The starting design is a 71-residue minibinder modelled against a bacterial bleomycin resistance protein, which it meets with its second and third helices and the loop between them. All structures and effects on binding described here are computed, not measured.

Target sequence: MIVHQTCPVLRIEDAREALNFWCETAGFAKDWEHRFEPGFPLYVQVSRGGLVLHLSQHQGDAPPGGLVFVRLEGLAAFCTELQQAGLAVAIRDQDWGQEMELRDPFGNRIRFCETPPAG

Starting design: QRLSAAEEARARRRLYRQIMRRLRRRLRRALRDGGSYEEIARILRRIESIERFAPHYSAQAFQDILDYLNQ

Predicted starting complex, target first:
């Protein structure tokens, strides 16, 4: 099995609010957006540091309140950037590593986790 | 409540084919009857949009598109 890309799909509501949060505030790049026609539900790809997400306004698609687990390096610097952008995020120390939960306006959550380098 | 995976796949296939048959028939009529450049371009963009984004549409999204095109 060869995987070309993994794109978790998260449910959003207001399109402007979603793009402001993910792109303007959280620093994700908007890779492309799609609507079947003007005024149709938005479907958009956003990405940062190898994390690729799809955000969907479509009914009957992703359920509200998605959760994605992301293992990464550089969590402290990322947390600082998000705090400087005005987000109320914090690193929590756990026995298995450091974690930070990012919540968007629609109840979606990303749980970022950086484990210690020693295996 | 929710469709099974098999039911969802069948509904997506059926609705996709209905949408594409409708758009392709409208394209043929517009070409035959001398439709405006704007009308023909709109039909072609819709066909391309459906072909490109079909993997991302749920059965409900396809149904919403079909309902829109029927208006």
């Amino acid at each position: 099995m060869i995987v070309h890309q993994t794109c978790p799909v998260l449910r959003i509501e207001d399109a402007r609010e979603a793009l402001n949060f993910w792109c303007e505030t959280a620093g994700f790049a908007k890779d492309w957006e799609h609507r079947f026609e003007p005024g149709f539900p938005l479907y958009v790809q956003v990405s940062r540091g190898g994390l690729v997400l799809h955000l969907s306004q479509h009914q009957g698609d992703a359920p509200p309140g998605g959760l994605v687990f992301v293992r990464l390096e550089g969590l402290a610097a990322f947390c600082t950037e998000l705090q400087q952008a005005g987000l109320a995020v914090a690193i929590r120390d756990q026995d298995w590593g450091q974690e930070m939960e990012l919540r968007d306006p629609f109840g979606n959550r990303i749980r970022f986790c950086e484990t210690p380098p020693a295996g | 409540q929710r469709l099974s995976a098999a039911e969802e796949a069948r509904a997506r296939r059926r609705l996709y084919r209905q949408i594409m048959r409708r758009l392709r028939r409208r394209l043929r009529r517009a070409l035959r009857d001398g439709g405006s450049y704007e009308e023909i371009a709109r039909i072609l963009r819709r066909i391309e949009s459906i072909e490109r984004f079909a993997p991302h549409y749920s059965a409900q999204a396809f149904q919403d598109i079909l309902d829109y095109l029927n208006q």

On binder helix 2, Phe53 rests against the target's strand residues Trp32 and His34, while His56 hydrogen-bonds to the target's Tyr43. From the binder's loop, Tyr57 lies against the target's His34 and His58, hydrogen-bonding to the former. Binder residues Arg46, Ile50, Ile65, Tyr68 and Leu69 gather around Phe36, in a target loop that also carries Glu37 and Phe40. Each mutant is made from and compared with the template, the best design up to that point.

## Tyr57 to Phe

Changing the binder's Tyr57 to Phe gives a mutant that ranks lower and is set aside. It has no reliable placement on the target. Phe keeps the ring but lacks the hydroxyl, which suggests that the hydrogen bond to the target's His34 helps locate the binder's loop.

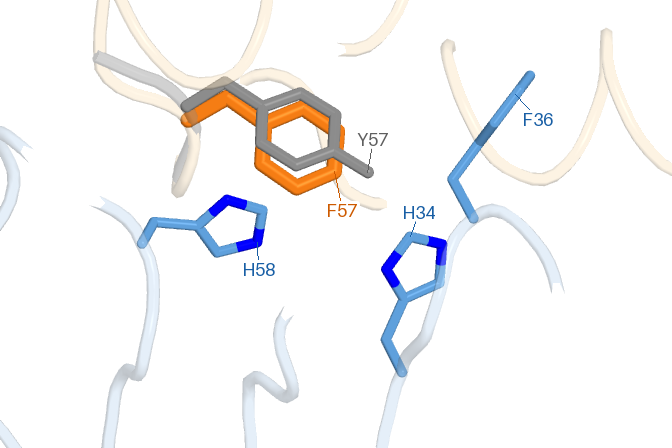
Tyr57 to Phe near the target's His34, Phe36 and His58, with the old side chain gray, the new one orange and target residues blue. In every panel, a dashed line is a polar contact in that particular model; the description keeps to bonds found in a majority of the models.

## Arg46 to Tyr, Tyr68 to Trp

Substituting Tyr for Arg46 and Trp for Tyr68 leaves the ranking about level, and the template stands. Tyr46 lies against the target's Phe36 and Glu37, replacing the salt bridge to Glu37 with a hydrogen bond. On helix 3, Trp68 covers the target's Phe36, Glu37 and Phe40 as Tyr did, so another large ring appears acceptable in this pairing.

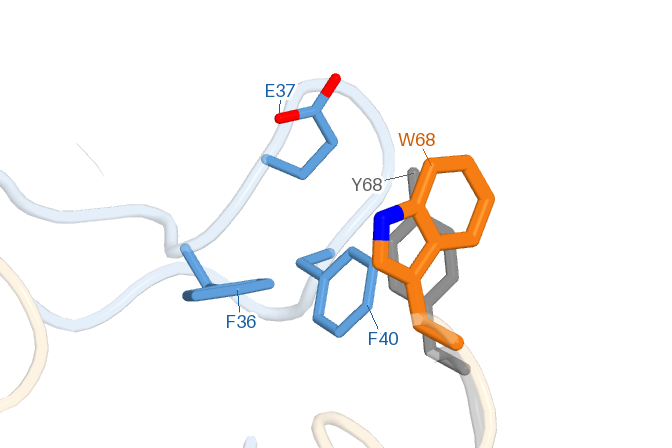
Tyr68 to Trp, with the target's Phe36, Glu37 and Phe40.

## Arg2 to Leu

Arg2 to Leu makes little difference in silico and is not kept. Neither side chain makes lasting contact with the target from this loop at the binder's N-terminus.

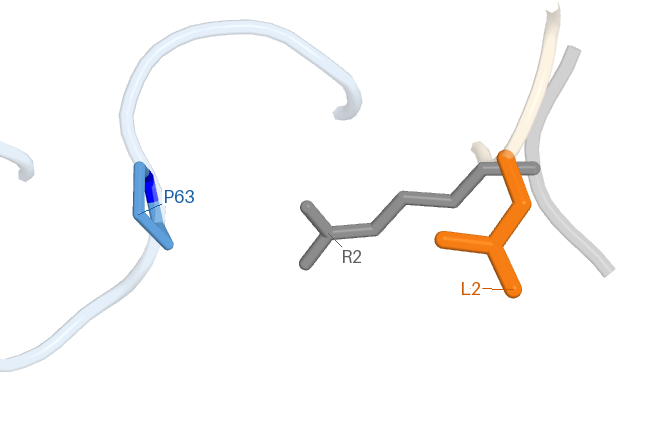
Arg2 to Leu, with the target's Pro63.

## Ile50 to Val, Tyr68 to Lys

With Ile50 changed to Val and Tyr68 to Lys, the design is expected to be a weaker binder and is dropped. Its position becomes uncertain. Both original residues touch the target's Phe36, and a shorter branch and a flexible, charged chain probably cover that ring less well, though their effects cannot be separated.

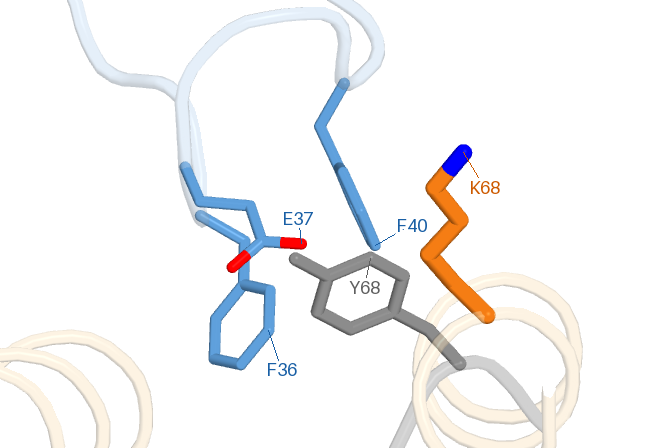
Tyr68 to Lys, with the target's Phe36, Glu37 and Phe40.

## Arg42 to Ser

The mutant with Ser in place of Arg42 ranks alongside the template, which is retained. In this design, neither residue steadily engages the target from this part of helix 2.

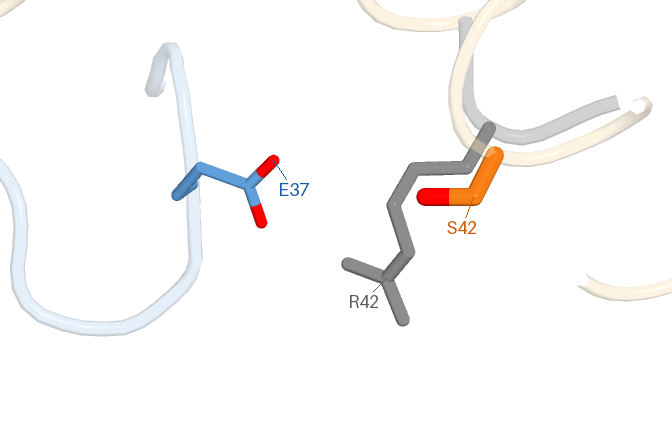
Arg42 to Ser, with the target's Glu37.

## Ala61 to Met

Ala61 to Met outperforms the template in silico and replaces it. From helix 3, Ala touches only the target's His58, whereas Met also reaches Pro41. The binder's His56 gains a backbone hydrogen bond to His58 as well. A long, flexible, nonpolar side chain seems to fill space between the target's loops that a methyl group leaves open.

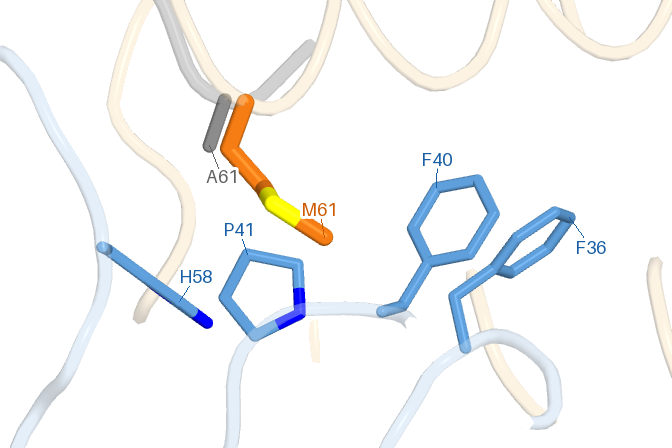
Ala61 to Met, with the target's Phe36, Phe40, Pro41 and His58.

## Arg46 to Met

Replacing Arg46 with Met leaves the predicted binding much as it was, so the template keeps Arg. Met lies against the target's Phe36 and Glu37 but cannot form a salt bridge. The binder's Arg42 takes over that pairing with Glu37, and its Tyr68 adds a hydrogen bond to the same residue, perhaps offsetting the loss.

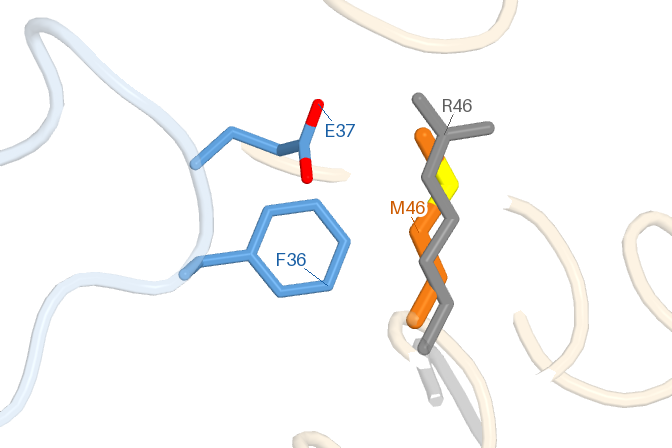
Arg46 to Met, with the target's Phe36 and Glu37.

## His56 to Arg, Tyr68 to Val

The mutant combining His56 to Arg with Tyr68 to Val ranks far lower and is discarded. No dependable arrangement of the complex emerges. The binder loses one ring beside the target's Tyr43 and another beside its Phe36 and Phe40. A long cation and a small branched residue may both be poor replacements, but either could dominate the result.

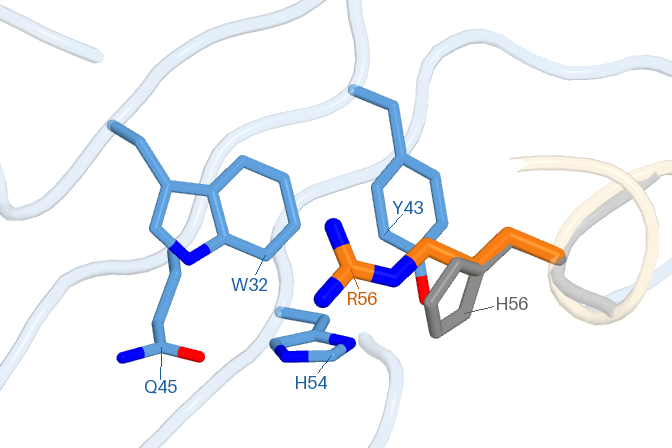
His56 to Arg, laid onto the earlier design's pose, with the target's Trp32, Tyr43, Gln45 and His54.

## Phe53 to Ser

When Phe53 becomes Ser, the modelled interface deteriorates sharply, and the template is unchanged. The mutant finds no well-defined seat. Phe53 covers the target's Trp32 and His34, and a small polar side chain presumably leaves those rings bare, removing an anchor for helix 2.

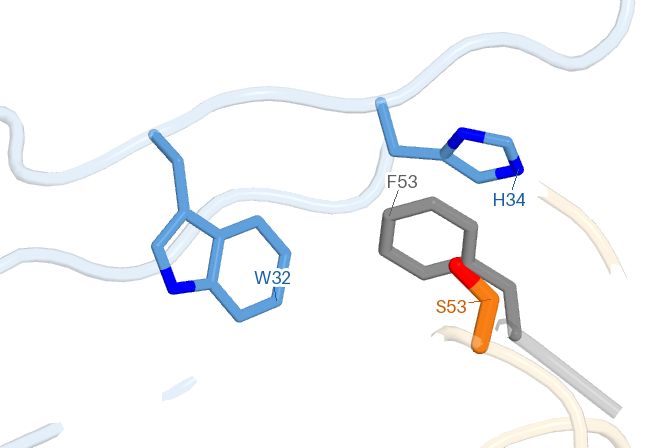
Phe53 to Ser, with the target's Trp32 and His34.

## Ser49 to Arg, Leu69 to Tyr

Together, Ser49 to Arg and Leu69 to Tyr underperform in silico, and neither is adopted. On helix 2, Ser49 only grazes the target's His34 and Phe36, while Arg hydrogen-bonds to the backbone of the target's Arg35 and Phe36. Tyr69 touches Phe36 as Leu did, but the binder's Ile65 loses the target's Phe40. The added bulk may disturb the fit around this loop by more than the new bonding repays.

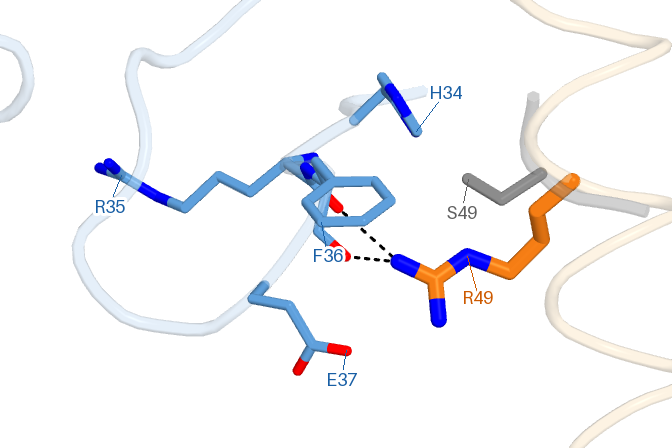
Ser49 to Arg, with the target's His34, Arg35, Phe36 and Glu37.

## Tyr16 to Arg, His56 to Phe

Changing Tyr16 to Arg and His56 to Phe yields a design that is expected to be a stronger binder, and it becomes the template. Position 16, on helix 1, has no persistent target contact before or after. Phe56 gives up the hydrogen bond to the target's Tyr43 but nestles among Trp32, Tyr43 and His54, keeping the backbone bond to His58. Elsewhere, the binder's Ser49 gains contact with the target's Phe36 and its Tyr68 loses it. A nonpolar ring in an aromatic hollow is a plausible explanation, although neither substitution is tested alone.

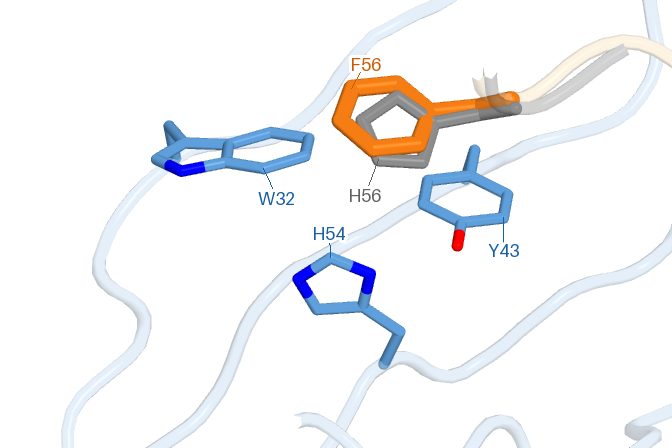
His56 to Phe, with the target's Trp32, Tyr43 and His54.

## Tyr57 to Leu, Met61 to Asp

Tyr57 to Leu paired with Met61 to Asp ranks far below the template and is rejected. The binder can no longer be placed with assurance. Leu cannot hydrogen-bond to the target's His34, and Asp brings a charge to where Met now touches the target's Phe40, Pro41 and His58. Either change could account for the decline.

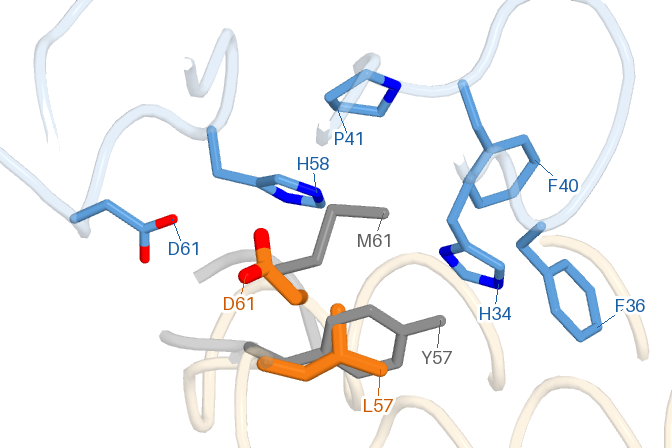
Met61 to Asp and Tyr57 to Leu, with the target's His34, Phe36, Phe40, Pro41, His58 and Asp61.

## Ile65 to Tyr, Tyr68 to Ile

The mutant carrying Ile65 to Tyr and Tyr68 to Ile is expected to be a much weaker binder and is not pursued. Its docking is unresolved. In the template, Ile65 meets the target's Phe36 and Phe40, and Tyr68 meets Glu37 and Phe40. The swap preserves the composition of helix 3, so the placement of ring and branch evidently matters.

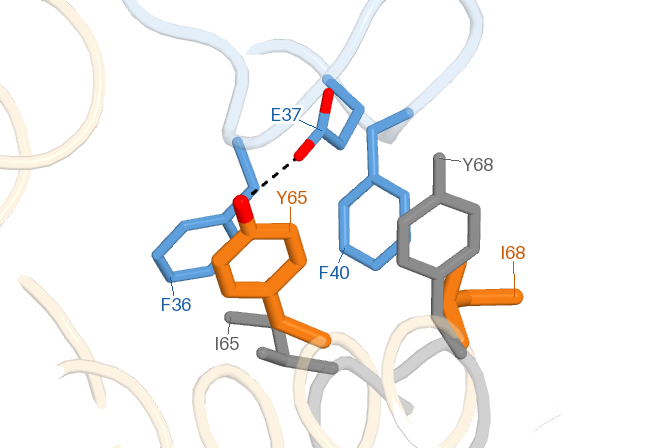
Ile65 to Tyr and Tyr68 to Ile, with the target's Phe36, Glu37 and Phe40.

## Tyr68 to Gln

With Gln in place of Tyr68, the modelled interface deteriorates, so Tyr stays. Gln retains contact with the target's Phe40 but not Glu37, against which the binder's Arg46 now rests. This single substitution suggests that a broad ring spans the target loop better than a slender amide.

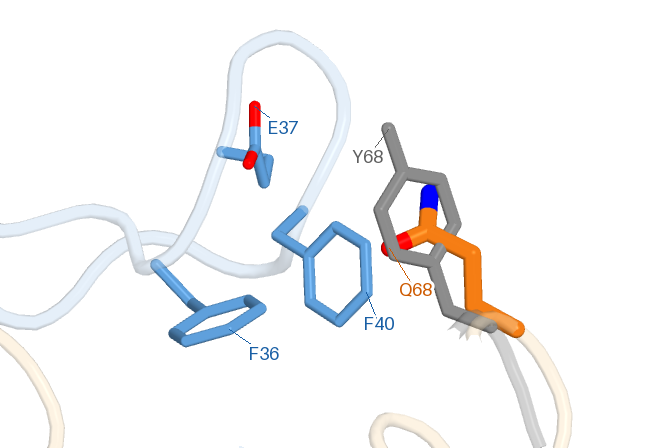
Tyr68 to Gln, with the target's Phe36, Glu37 and Phe40.

## Phe53 to Leu, Tyr68 to Lys

Combining Phe53 to Leu with Tyr68 to Lys underperforms by a wide margin in silico, and the template holds. The model settles on no clear binding mode. Leu is nonpolar but offers no flat face to the target's Trp32 and His34, while Lys removes the ring beside its Glu37 and Phe40. Since both change at once, whether Leu alone would serve remains open.

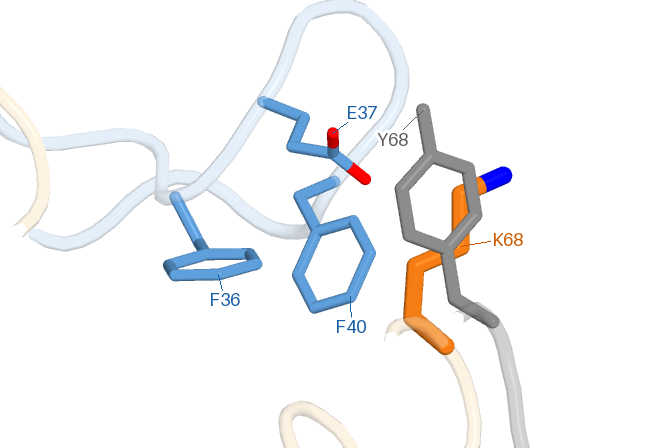
Tyr68 to Lys, with the target's Phe36, Glu37 and Phe40.

## Tyr57 to Ile

Substituting Ile for Tyr57 produces a mutant that ranks much lower and is left behind. Ile only brushes the target's His34 and His58, and the binder's Phe56 loses its backbone bond to His58. The binder's Ser49 shifts from the target's Phe36 to a hydrogen bond with His34, and its Tyr68 regains Phe36, apparently without compensating. Taken with the Phe mutant, this suggests that both ring and hydroxyl matter at position 57.

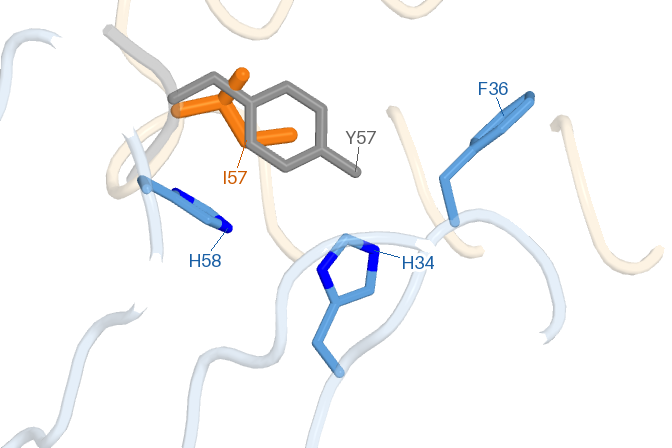
Tyr57 to Ile, with the target's His34, Phe36 and His58.

## Arg46 to Met with Arg16 and Phe56 present

Arg46 to Met, made on the current template, ranks higher and is carried forward. As before, Met lies against the target's Phe36 and Glu37, while the binder's Arg42 forms a salt bridge and its Tyr68 a hydrogen bond with Glu37. Met may supply nonpolar cover while its neighbours satisfy the charge. These contacts do not explain why the same substitution was neutral earlier.

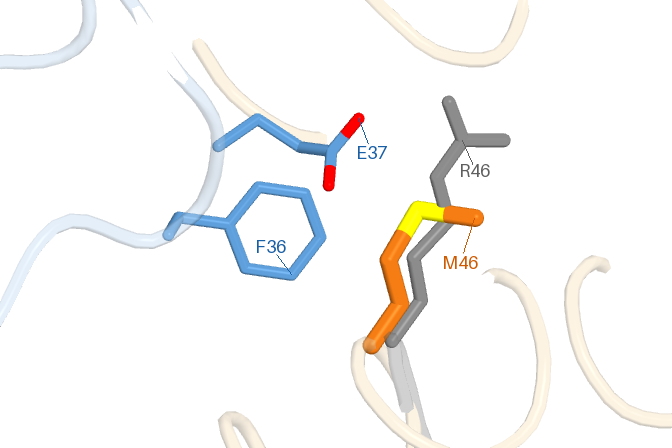
Arg46 to Met, with the target's Phe36 and Glu37.

## Met61 to Gln, Tyr68 to Gln

With Gln replacing both Met61 and Tyr68, the design is expected to be a far weaker binder and is abandoned. Its orientation on the target is doubtful. Polar amides replace the Met beside the target's Phe40, Pro41 and His58 and the ring bonded to its Glu37. Gln68 was already unfavorable alone on an earlier template, and Gln61 may add to that cost.

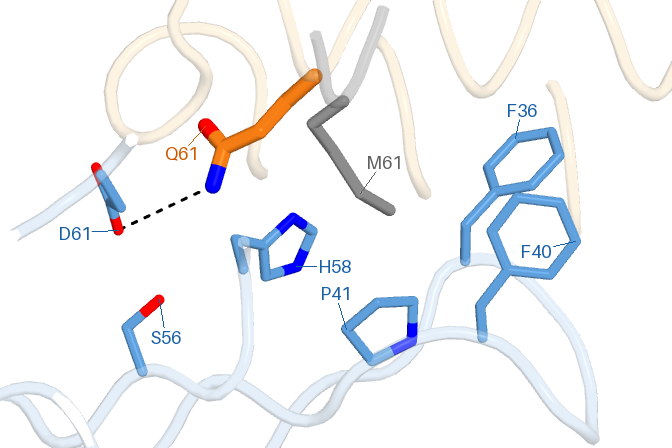
Met61 to Gln, with the target's Phe36, Phe40, Pro41, Ser56, His58 and Asp61.

## Met61 to Pro

The modelled interface deteriorates greatly when Met61 becomes Pro, and Met is retained. Pro keeps the target's His58 but loses Phe40 and Pro41. The binder's Tyr57 no longer rests against the target's His34, and the binder's Ser58 trades its hydrogen bond to the backbone of Gln59 for bonds to the target's Gly60 backbone and Asp61. The binder's Arg42 also leans on the target's Glu37. Besides being short, Pro may distort the start of helix 3 and displace the preceding loop.

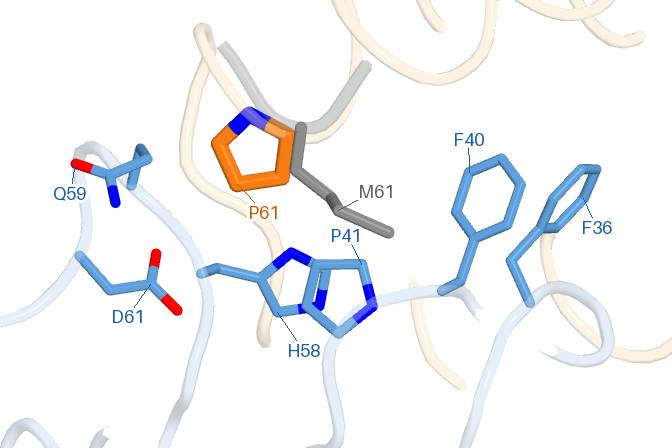
Met61 to Pro, with the target's Phe36, Phe40, Pro41, His58, Gln59 and Asp61.

## The resulting design and what the target favors

The best design carries Tyr16 to Arg, Arg46 to Met, His56 to Phe and Ala61 to Met. It ranks far higher than the starting design, and its interface is predicted with confidence.

Final design: QRLSAAEEARARRRLRRQIMRRLRRRLRRALRDGGSYEEIARILRMIESIERFAPFYSAQMFQDILDYLNQ

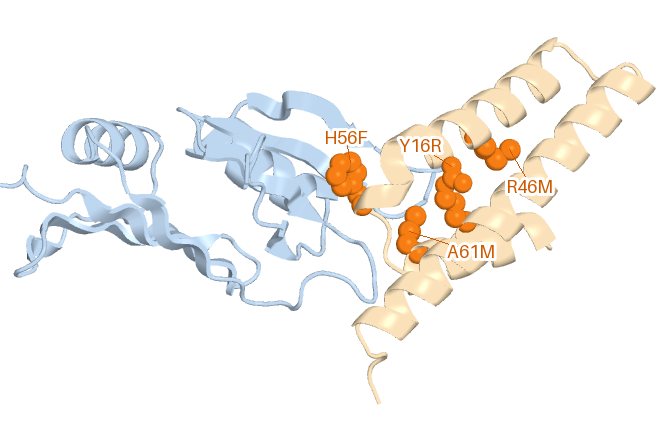
The whole final complex, with the target pale blue, the binder pale orange and side chains that differ from the start as orange spheres.

The predictions favor a binder that meets this ring-rich surface with rings of its own. Phe53 covers the target's Trp32 and His34, and Tyr57 offers a ring and a hydroxyl to the target's His34 and His58. Phe56 fits among the target's Trp32, Tyr43 and His54, though its benefit is seen only together with Arg16.

Along the target's loops, the predictions favor a long nonpolar Met61 against Phe40, Pro41 and His58, and a large aromatic residue at binder position 68 across Phe36, Glu37 and Phe40. The binder's Met46, Ile50 and Ile65 complete the nonpolar cover of Phe36, while its Arg42 and Tyr68 give Glu37 polar partners.

The clearest things to avoid are Ser at binder position 53, Phe or Ile at 57, Pro at 61 and Gln at 68. Charged residues at 56, 61 or 68 and extra bulk at 49, 65 or 69 also accompany poorer predictions, but only in paired substitutions, so those warnings are less certain.